# Side-chain swaps in a minibinder against an EthD domain protein

A methionine projects from a helix in the middle of this site, with an arginine to one side and a lysine and a second methionine to the other. The target is an EthD domain-containing protein from Actinomycetota, and the binder has 87 residues. None of these binders was made or tested, and both the structures and the binding effects are computed.

Target sequence: MVRAIVLYEQEPDAARYEQHVELCRKVPGGTFRHGKIFGAPMGEPPYRHYAEWEWPDMDAFKAAARSEEFMATGKDAMEMGGKLSVMFADVA

Starting binder: SEEVIIERGNGTKDNGELVRALLKFKGKTLRVYLKVENGKLVIEVILRDGDKEETDRYVLPIDPEMTDEQLFRLARFIILWARAVYQ

In silico complex, binder last:
């Protein structure tokens, strides 16, 4: 199972982020989930918002990651601004 | 060993080549070209692995209010994305 994980250091603007989410849901072959990071056990959480895609295997991930839909999400994230981190994980 | 060469072109958000990149890693060669054509961002990615070559082309809209500096930063992000995805 493969995940693309996105962590935002700040809450994105709600109206602008709704437009971004619409693009994220068009990415093929996977499940998109997102939500607010509501806390941490010690101090303030270093991230404020969470997003992910989940794909069943590496082939599904590669097909999606090479799509215009996925590239468009990356482009939109850069245009939206703010600080975010993107990681890809192979999940047992 | 890994090699990364990134060259900025003379293009702008209106027209022309923004960036070209050559990345060599794990016996593979990745060439990435970013340019503006007809008001769109065109991204060409060429992966060579031995005798095999794959070419992908992406056409995306450009925010007309984006500055040239923001466009260069976007181009750099796309190169890093391609490196992560085309491994």
């Amino acid at each position: 199972m493969v995940r693309a994980i996105v962590l935002y250091e700040q809450e994105p603007d709600a109206a602008r982020y709704e437009q971004h989410v619409e693009l994220c849901r068009k990415v093929p072959g996977g499940t998109f989930r997102h939500g607010k990071i509501f806390g941490a056990p010690m101090g303030e959480p270093p991230y404020r918002h969470y997003a992910e895609w989940e794909w069943p295997d590496m082939d599904a991930f590669k097909a999606a990651a090479r799509s215009e839909e996925f590239m468009a999400t990356g482009k939109d994230a850069m245009e939206m601004g703010g600080k975010l981190s993107v990681m890809f994980a192979d999940v047992a | 060993s890994e090699e990364v060469i990134i060259e900025r072109g003379n293009g702008t958000k209106d027209n022309g080549e923004l960036v070209r990149a050559l990345l060599k890693f794990k016996g593979k060669t990745l060439r990435v070209y970013l340019k503006v054509e007809n008001g769109k961002l065109v991204i060409e990615v060429i992966l060579r692995d031995g005798d095999k070559e794959e070419t992908d082309r992406y056409v995306l809209p450009i925010d007309p209010e984006m500055t040239d500096e923001q466009l260069f930063r976007l181009a750099r992000f796309i190169i890093l994305w391609a490196r992560a995805v085309y491994q």

At the start, binder strand residues I43, Y58 and L60 and helix residues I78 and W81 surround that central methionine, target M71. Each step is compared with the parent sequence, meaning the best design so far.

1. My guess is that I62D leaves predicted binding about unchanged. This loop position only grazes target K75 with either side chain, and the aspartate forms no salt bridge to it. Contacts shift elsewhere to no net benefit, and the parent sequence stays.

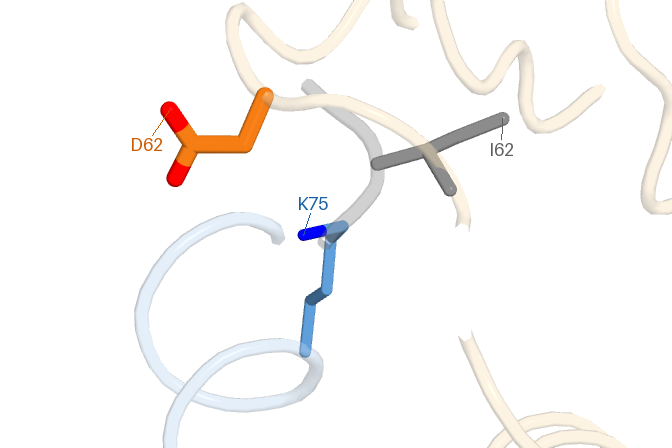
I62D beside target K75, with the old side chain gray, the new one orange and the target blue. Throughout, dashed lines are the polar contacts of just the one model drawn; some don't hold up in repeat predictions, and the text doesn't count them.

2. The Y58H variant is predicted to bind about as well. On strand 5, histidine still rests against target S67 and E68, but gives up tyrosine's packing with R66 and M71 and its hydrogen bond to the R66 backbone. Those contacts seem dispensable here, though the swap is not kept.

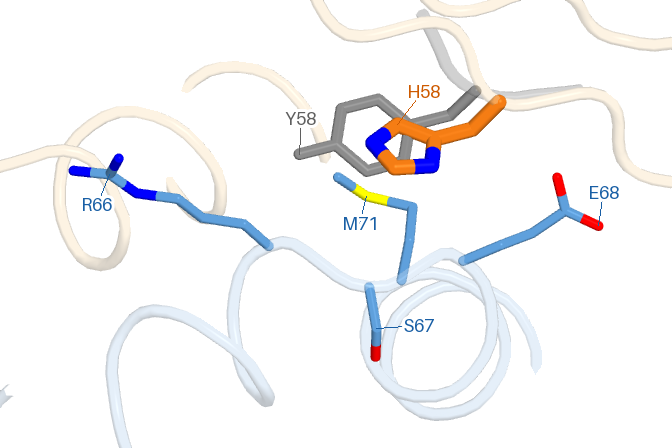
Y58H with target R66, S67, E68 and M71.

3. Under I43E and L60M, modelled binding is worse. Both original strand residues touch target M71, with binder L60 also reaching target K75, whereas the variant cannot be placed reliably. A carboxylate beside a greasy methionine is a plausible cause, but the two swaps cannot be separated.

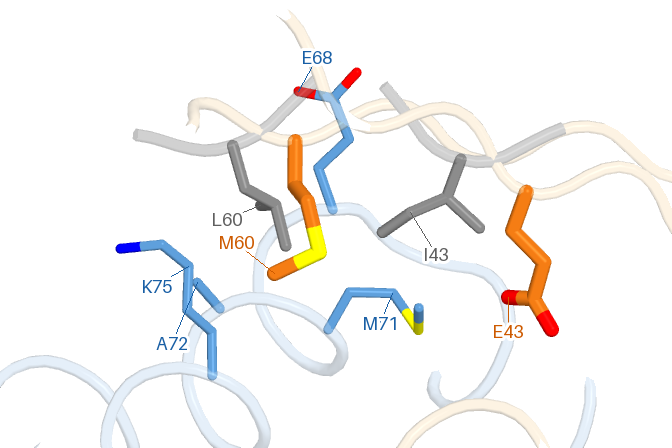
I43E and L60M with target E68, M71, A72 and K75.

4. I expect V59L to leave binding much as it is. This strand residue hydrogen-bonds to target E68 through its own backbone, which leucine does just as well. Valine stays.

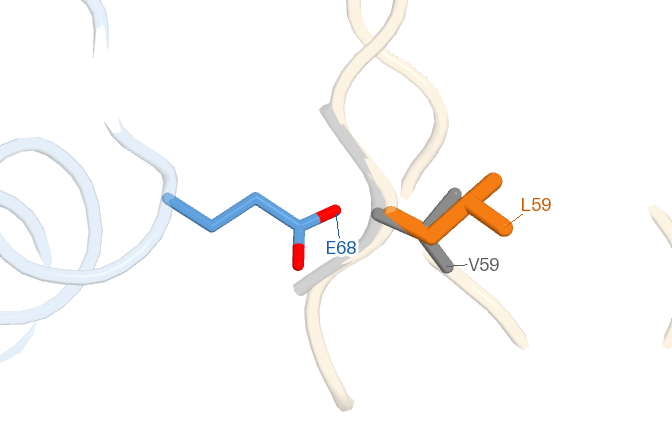
V59L beside target E68.

5. The N38D variant is computed to bind about equally well. Neither side chain makes lasting contact with the target from this loop, so the new charge presumably goes unnoticed. The parent sequence is unchanged.

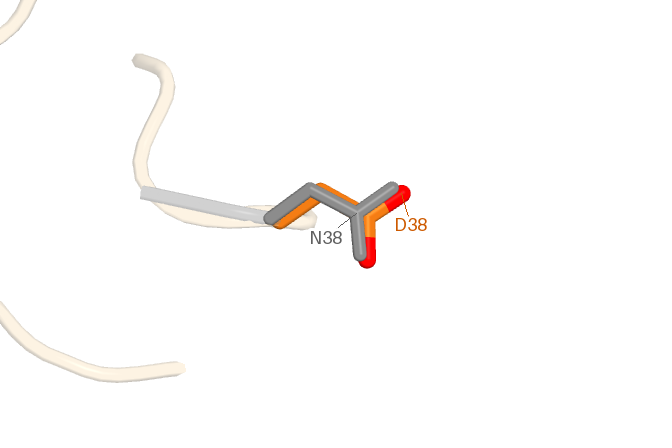
N38D, with no target residue near enough to draw.

6. With D63Y, predicted binding is worse. The loop aspartate brushes target K75 and E79, and with tyrosine there is no trustworthy bound arrangement to inspect. The ring may be too bulky for this spot.

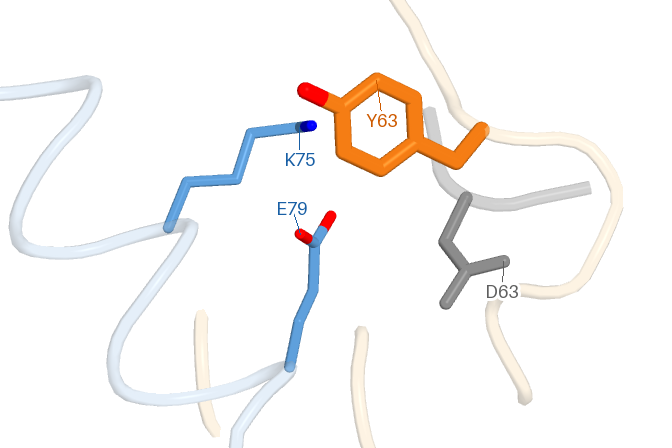
D63Y with target K75 and E79.

7. My expectation is that D63N strengthens binding greatly, and it enters the parent sequence. Where aspartate only skimmed target K75 and E79, asparagine lies against E79 and hydrogen-bonds to it. Elsewhere, binder L41 meets target K75 and binder R73 reaches target M78 and the G82 backbone, while binder Y58 loses its hydrogen bond. Relief of charge repulsion probably helps, but tyrosine was neutral too, so the small amide itself seems to matter.

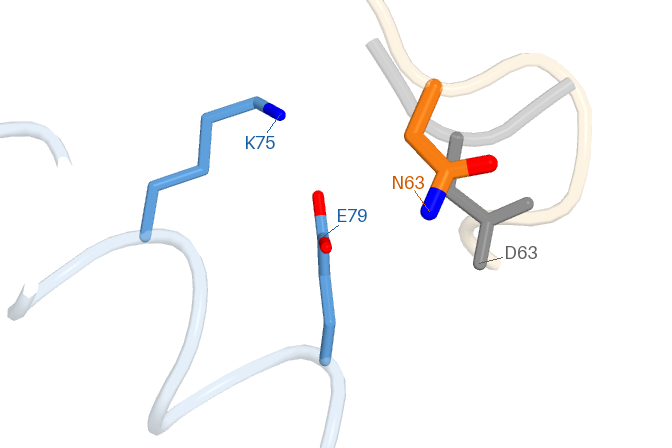
D63N with target K75 and E79.

8. The M66G variant is predicted to bind far worse. The loop methionine leaned on target E79 in the starting complex, and the glycine variant finds no convincing placement. Removing the side chain may both cost packing and loosen the loop that carries binder N63.

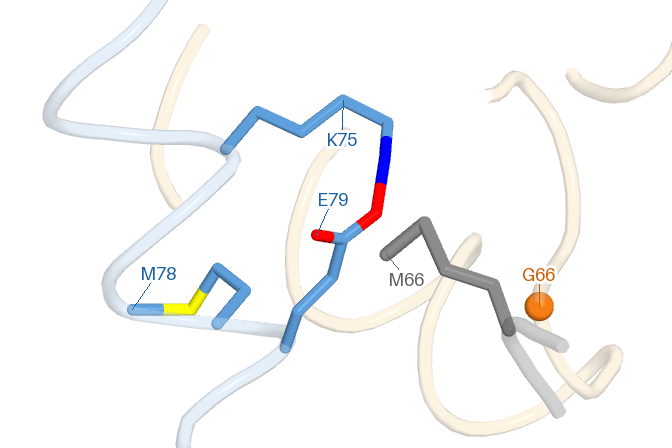
M66G with target K75, M78 and E79.

9. Under P61Y, computed binding is far worse. The hydrogen bond from this loop residue's backbone to target K75 survives, but binder L41, I43 and Y58 lose their packing against target K75, M71 and S67, respectively. I infer that proline's rigidity helps position the neighbouring strands.

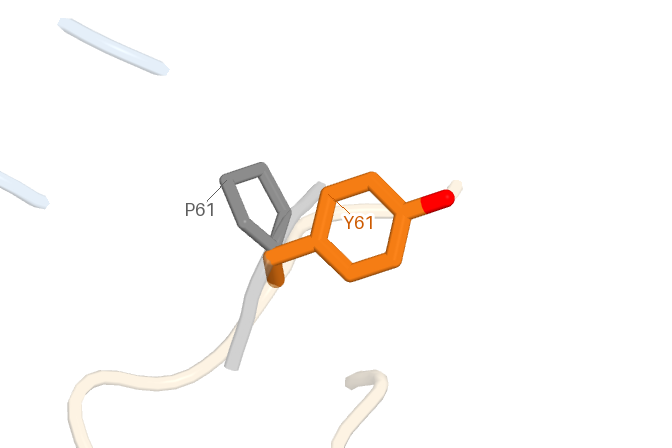
P61Y, with no target residue near enough to draw.

10. My guess is that R57Y with R73L weakens predicted binding severely. Binder R57, on strand 5, hardly reaches target E68, while R73, on the binder helix, lies along target M78 and hydrogen-bonds to the G82 backbone. Losing R73 looks costlier, but the swaps come together and the variant has no dependable docked structure.

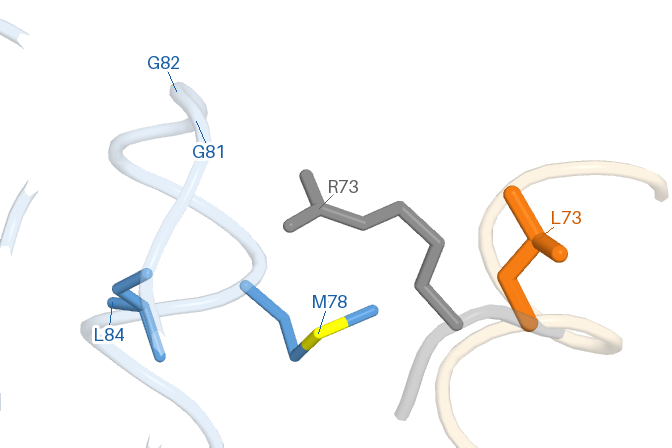
R73L with target M78, G81, G82 and L84.

11. The variant carrying L60V and V85S is modelled to bind far worse. On the strand, valine keeps target K75 but loses leucine's contacts with M71 and A72. On the helix, serine keeps target F61 but loses A65 and R66. Both swaps remove nonpolar bulk, and either could be responsible.

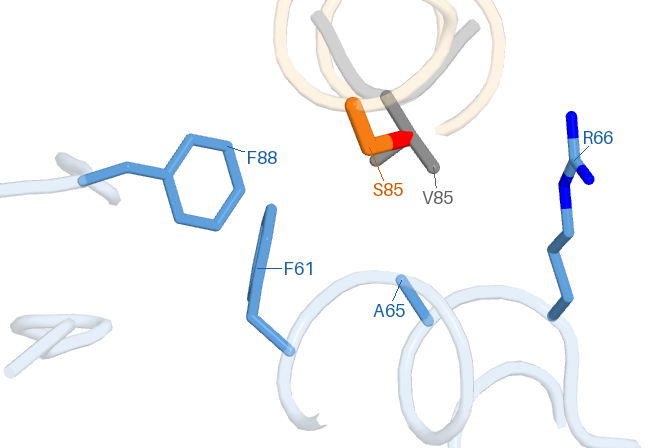
V85S with target F61, A65, R66 and F88.

12. Under D56Y and R73F, predicted binding is worse. Tyrosine on strand 5 forfeits the aspartate's salt bridge to target R66, and binder E54 loses its bridge too. Phenylalanine only grazes target M78 and cannot donate arginine's hydrogen bond to the G82 backbone. New contacts elsewhere apparently fail to cover these combined losses.

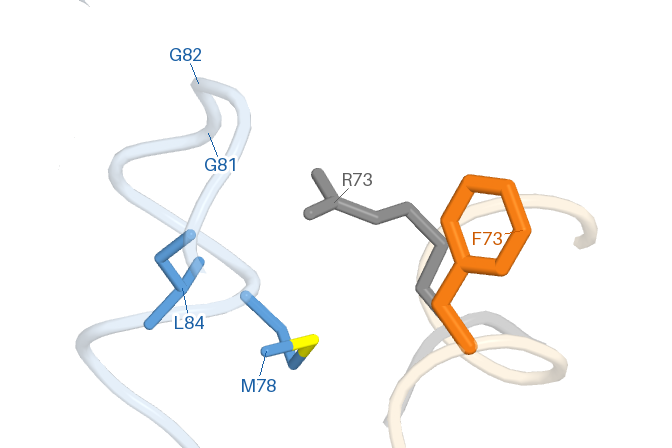
R73F with target M78, G81, G82 and L84.

13. I expect L74V to weaken binding. This helix position still touches target K75 and M78, but binder N63 lets go of target E79, and binder R73 moves its hydrogen bond from the backbone of target G82 to that of M78. The shorter, β-branched valine may seat the helix differently.

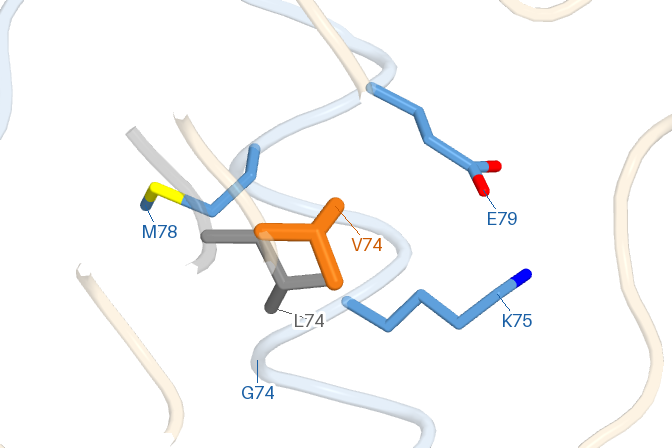
L74V with target G74, K75, M78 and E79.

14. The L41V variant is computed to bind far worse. Leucine reaches from strand 4 to lie against target K75, whereas valine scarcely gets there, although binder Y58 regains its hydrogen bond. Lysine's long hydrocarbon stem makes a good packing surface, and valine is probably too short to use it.

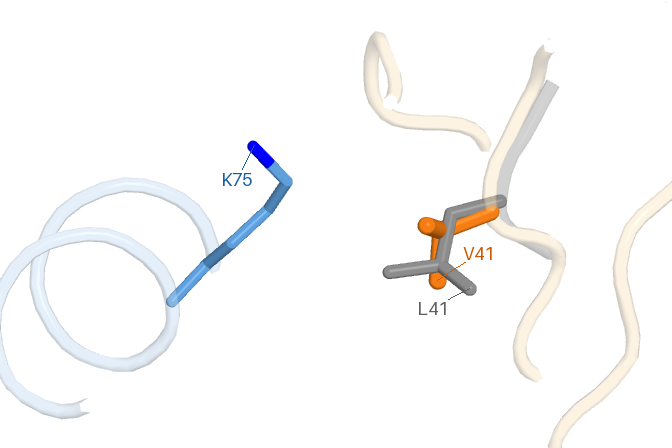
L41V beside target K75.

15. With L60I and F77W, modelled binding is far worse. Isoleucine on the strand holds target M71 and K75 but loses A72, while tryptophan on the helix holds target G74 but loses M78. Hydrogen bonds from binder N63 and Q70 to target E79 also vanish, as does the packing of binder L41. Both swaps remain hydrophobic, so I suspect shape, without knowing which is at fault.

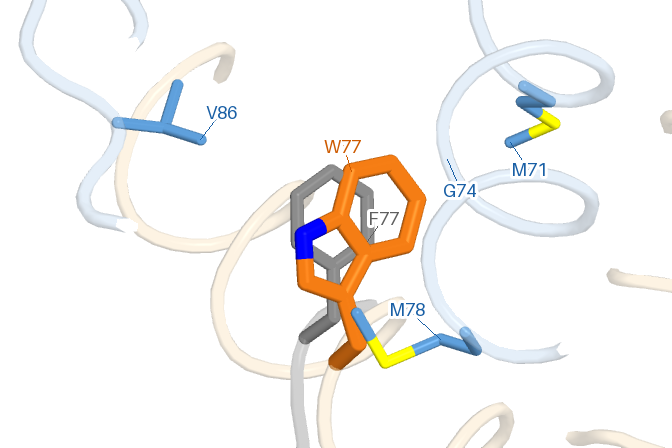
F77W with target M71, G74, M78 and V86.

16. My expectation is that L41M strengthens binding, and it joins the parent sequence. Methionine lies against target K75 as leucine did. Binder L60 now reaches target E68, and binder Y58 and Q70 gain hydrogen bonds to the target backbone at R66 and M78. Taken with the valine result, this suggests that the position rewards reach and flexibility.

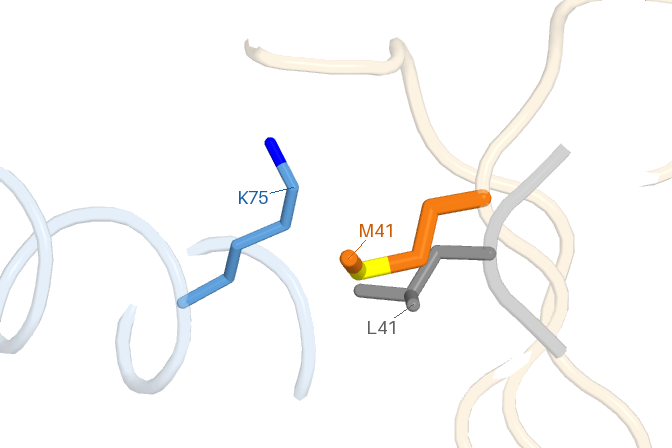
L41M beside target K75.

17. The variant with Q70I and W81L is predicted to bind better, and both helix swaps are kept. Isoleucine trades glutamine's hydrogen bond to the target M78 backbone for packing against M78 and E79. Leucine keeps target F70 and F88 but gives up tryptophan's packing and hydrogen bond at A65, while binder V85 picks up target K62. A better nonpolar fit may outweigh the lost hydrogen bonds, though neither swap can be credited alone.

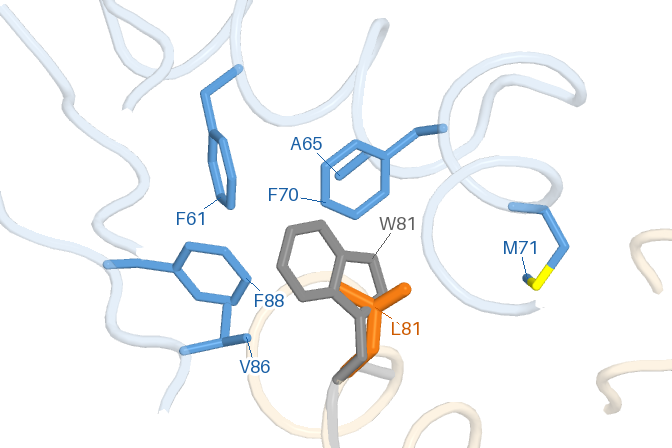
W81L with target F61, A65, F70, M71, V86 and F88.

The best design carries L41M, D63N, Q70I and W81L, and is predicted to bind far better than the start.

Final binder: SEEVIIERGNGTKDNGELVRALLKFKGKTLRVYLKVENGKMVIEVILRDGDKEETDRYVLPINPEMTDEILFRLARFIILLARAVYQ

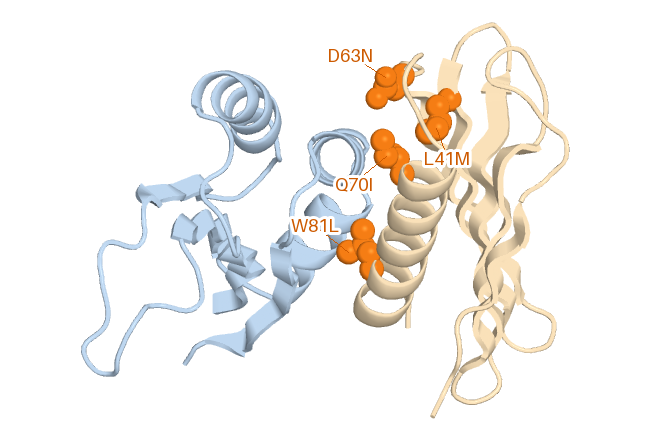
The whole final complex, with the target pale blue, the binder pale orange and the side chains that differ from the start as orange spheres.

The predictions favor a binder that covers target M71, K75 and M78 with well-fitted nonpolar side chains. On the binder strands, that means a long, flexible residue at 41, isoleucine at 43 and leucine at 60. On its helix, I70, L74, F77 and I78 continue the surface, while L81, A84 and V85 meet the target's aromatic patch of F61, F70 and F88.

Around that core, they favor a small neutral amide at binder 63 beside target E79, acids at binder 54 and 56 facing target R66, and arginine at binder 73 reaching the target G82 backbone, although the case for the acids and the arginine rests on paired swaps. Binder P61 and M66 are best retained, while positions 38, 58, 59 and 62 tolerate the swaps tried. The clearest things to avoid in the binder are shortening 41 or 74 to valine, putting tyrosine at 61 or 63, and stripping 66 to glycine.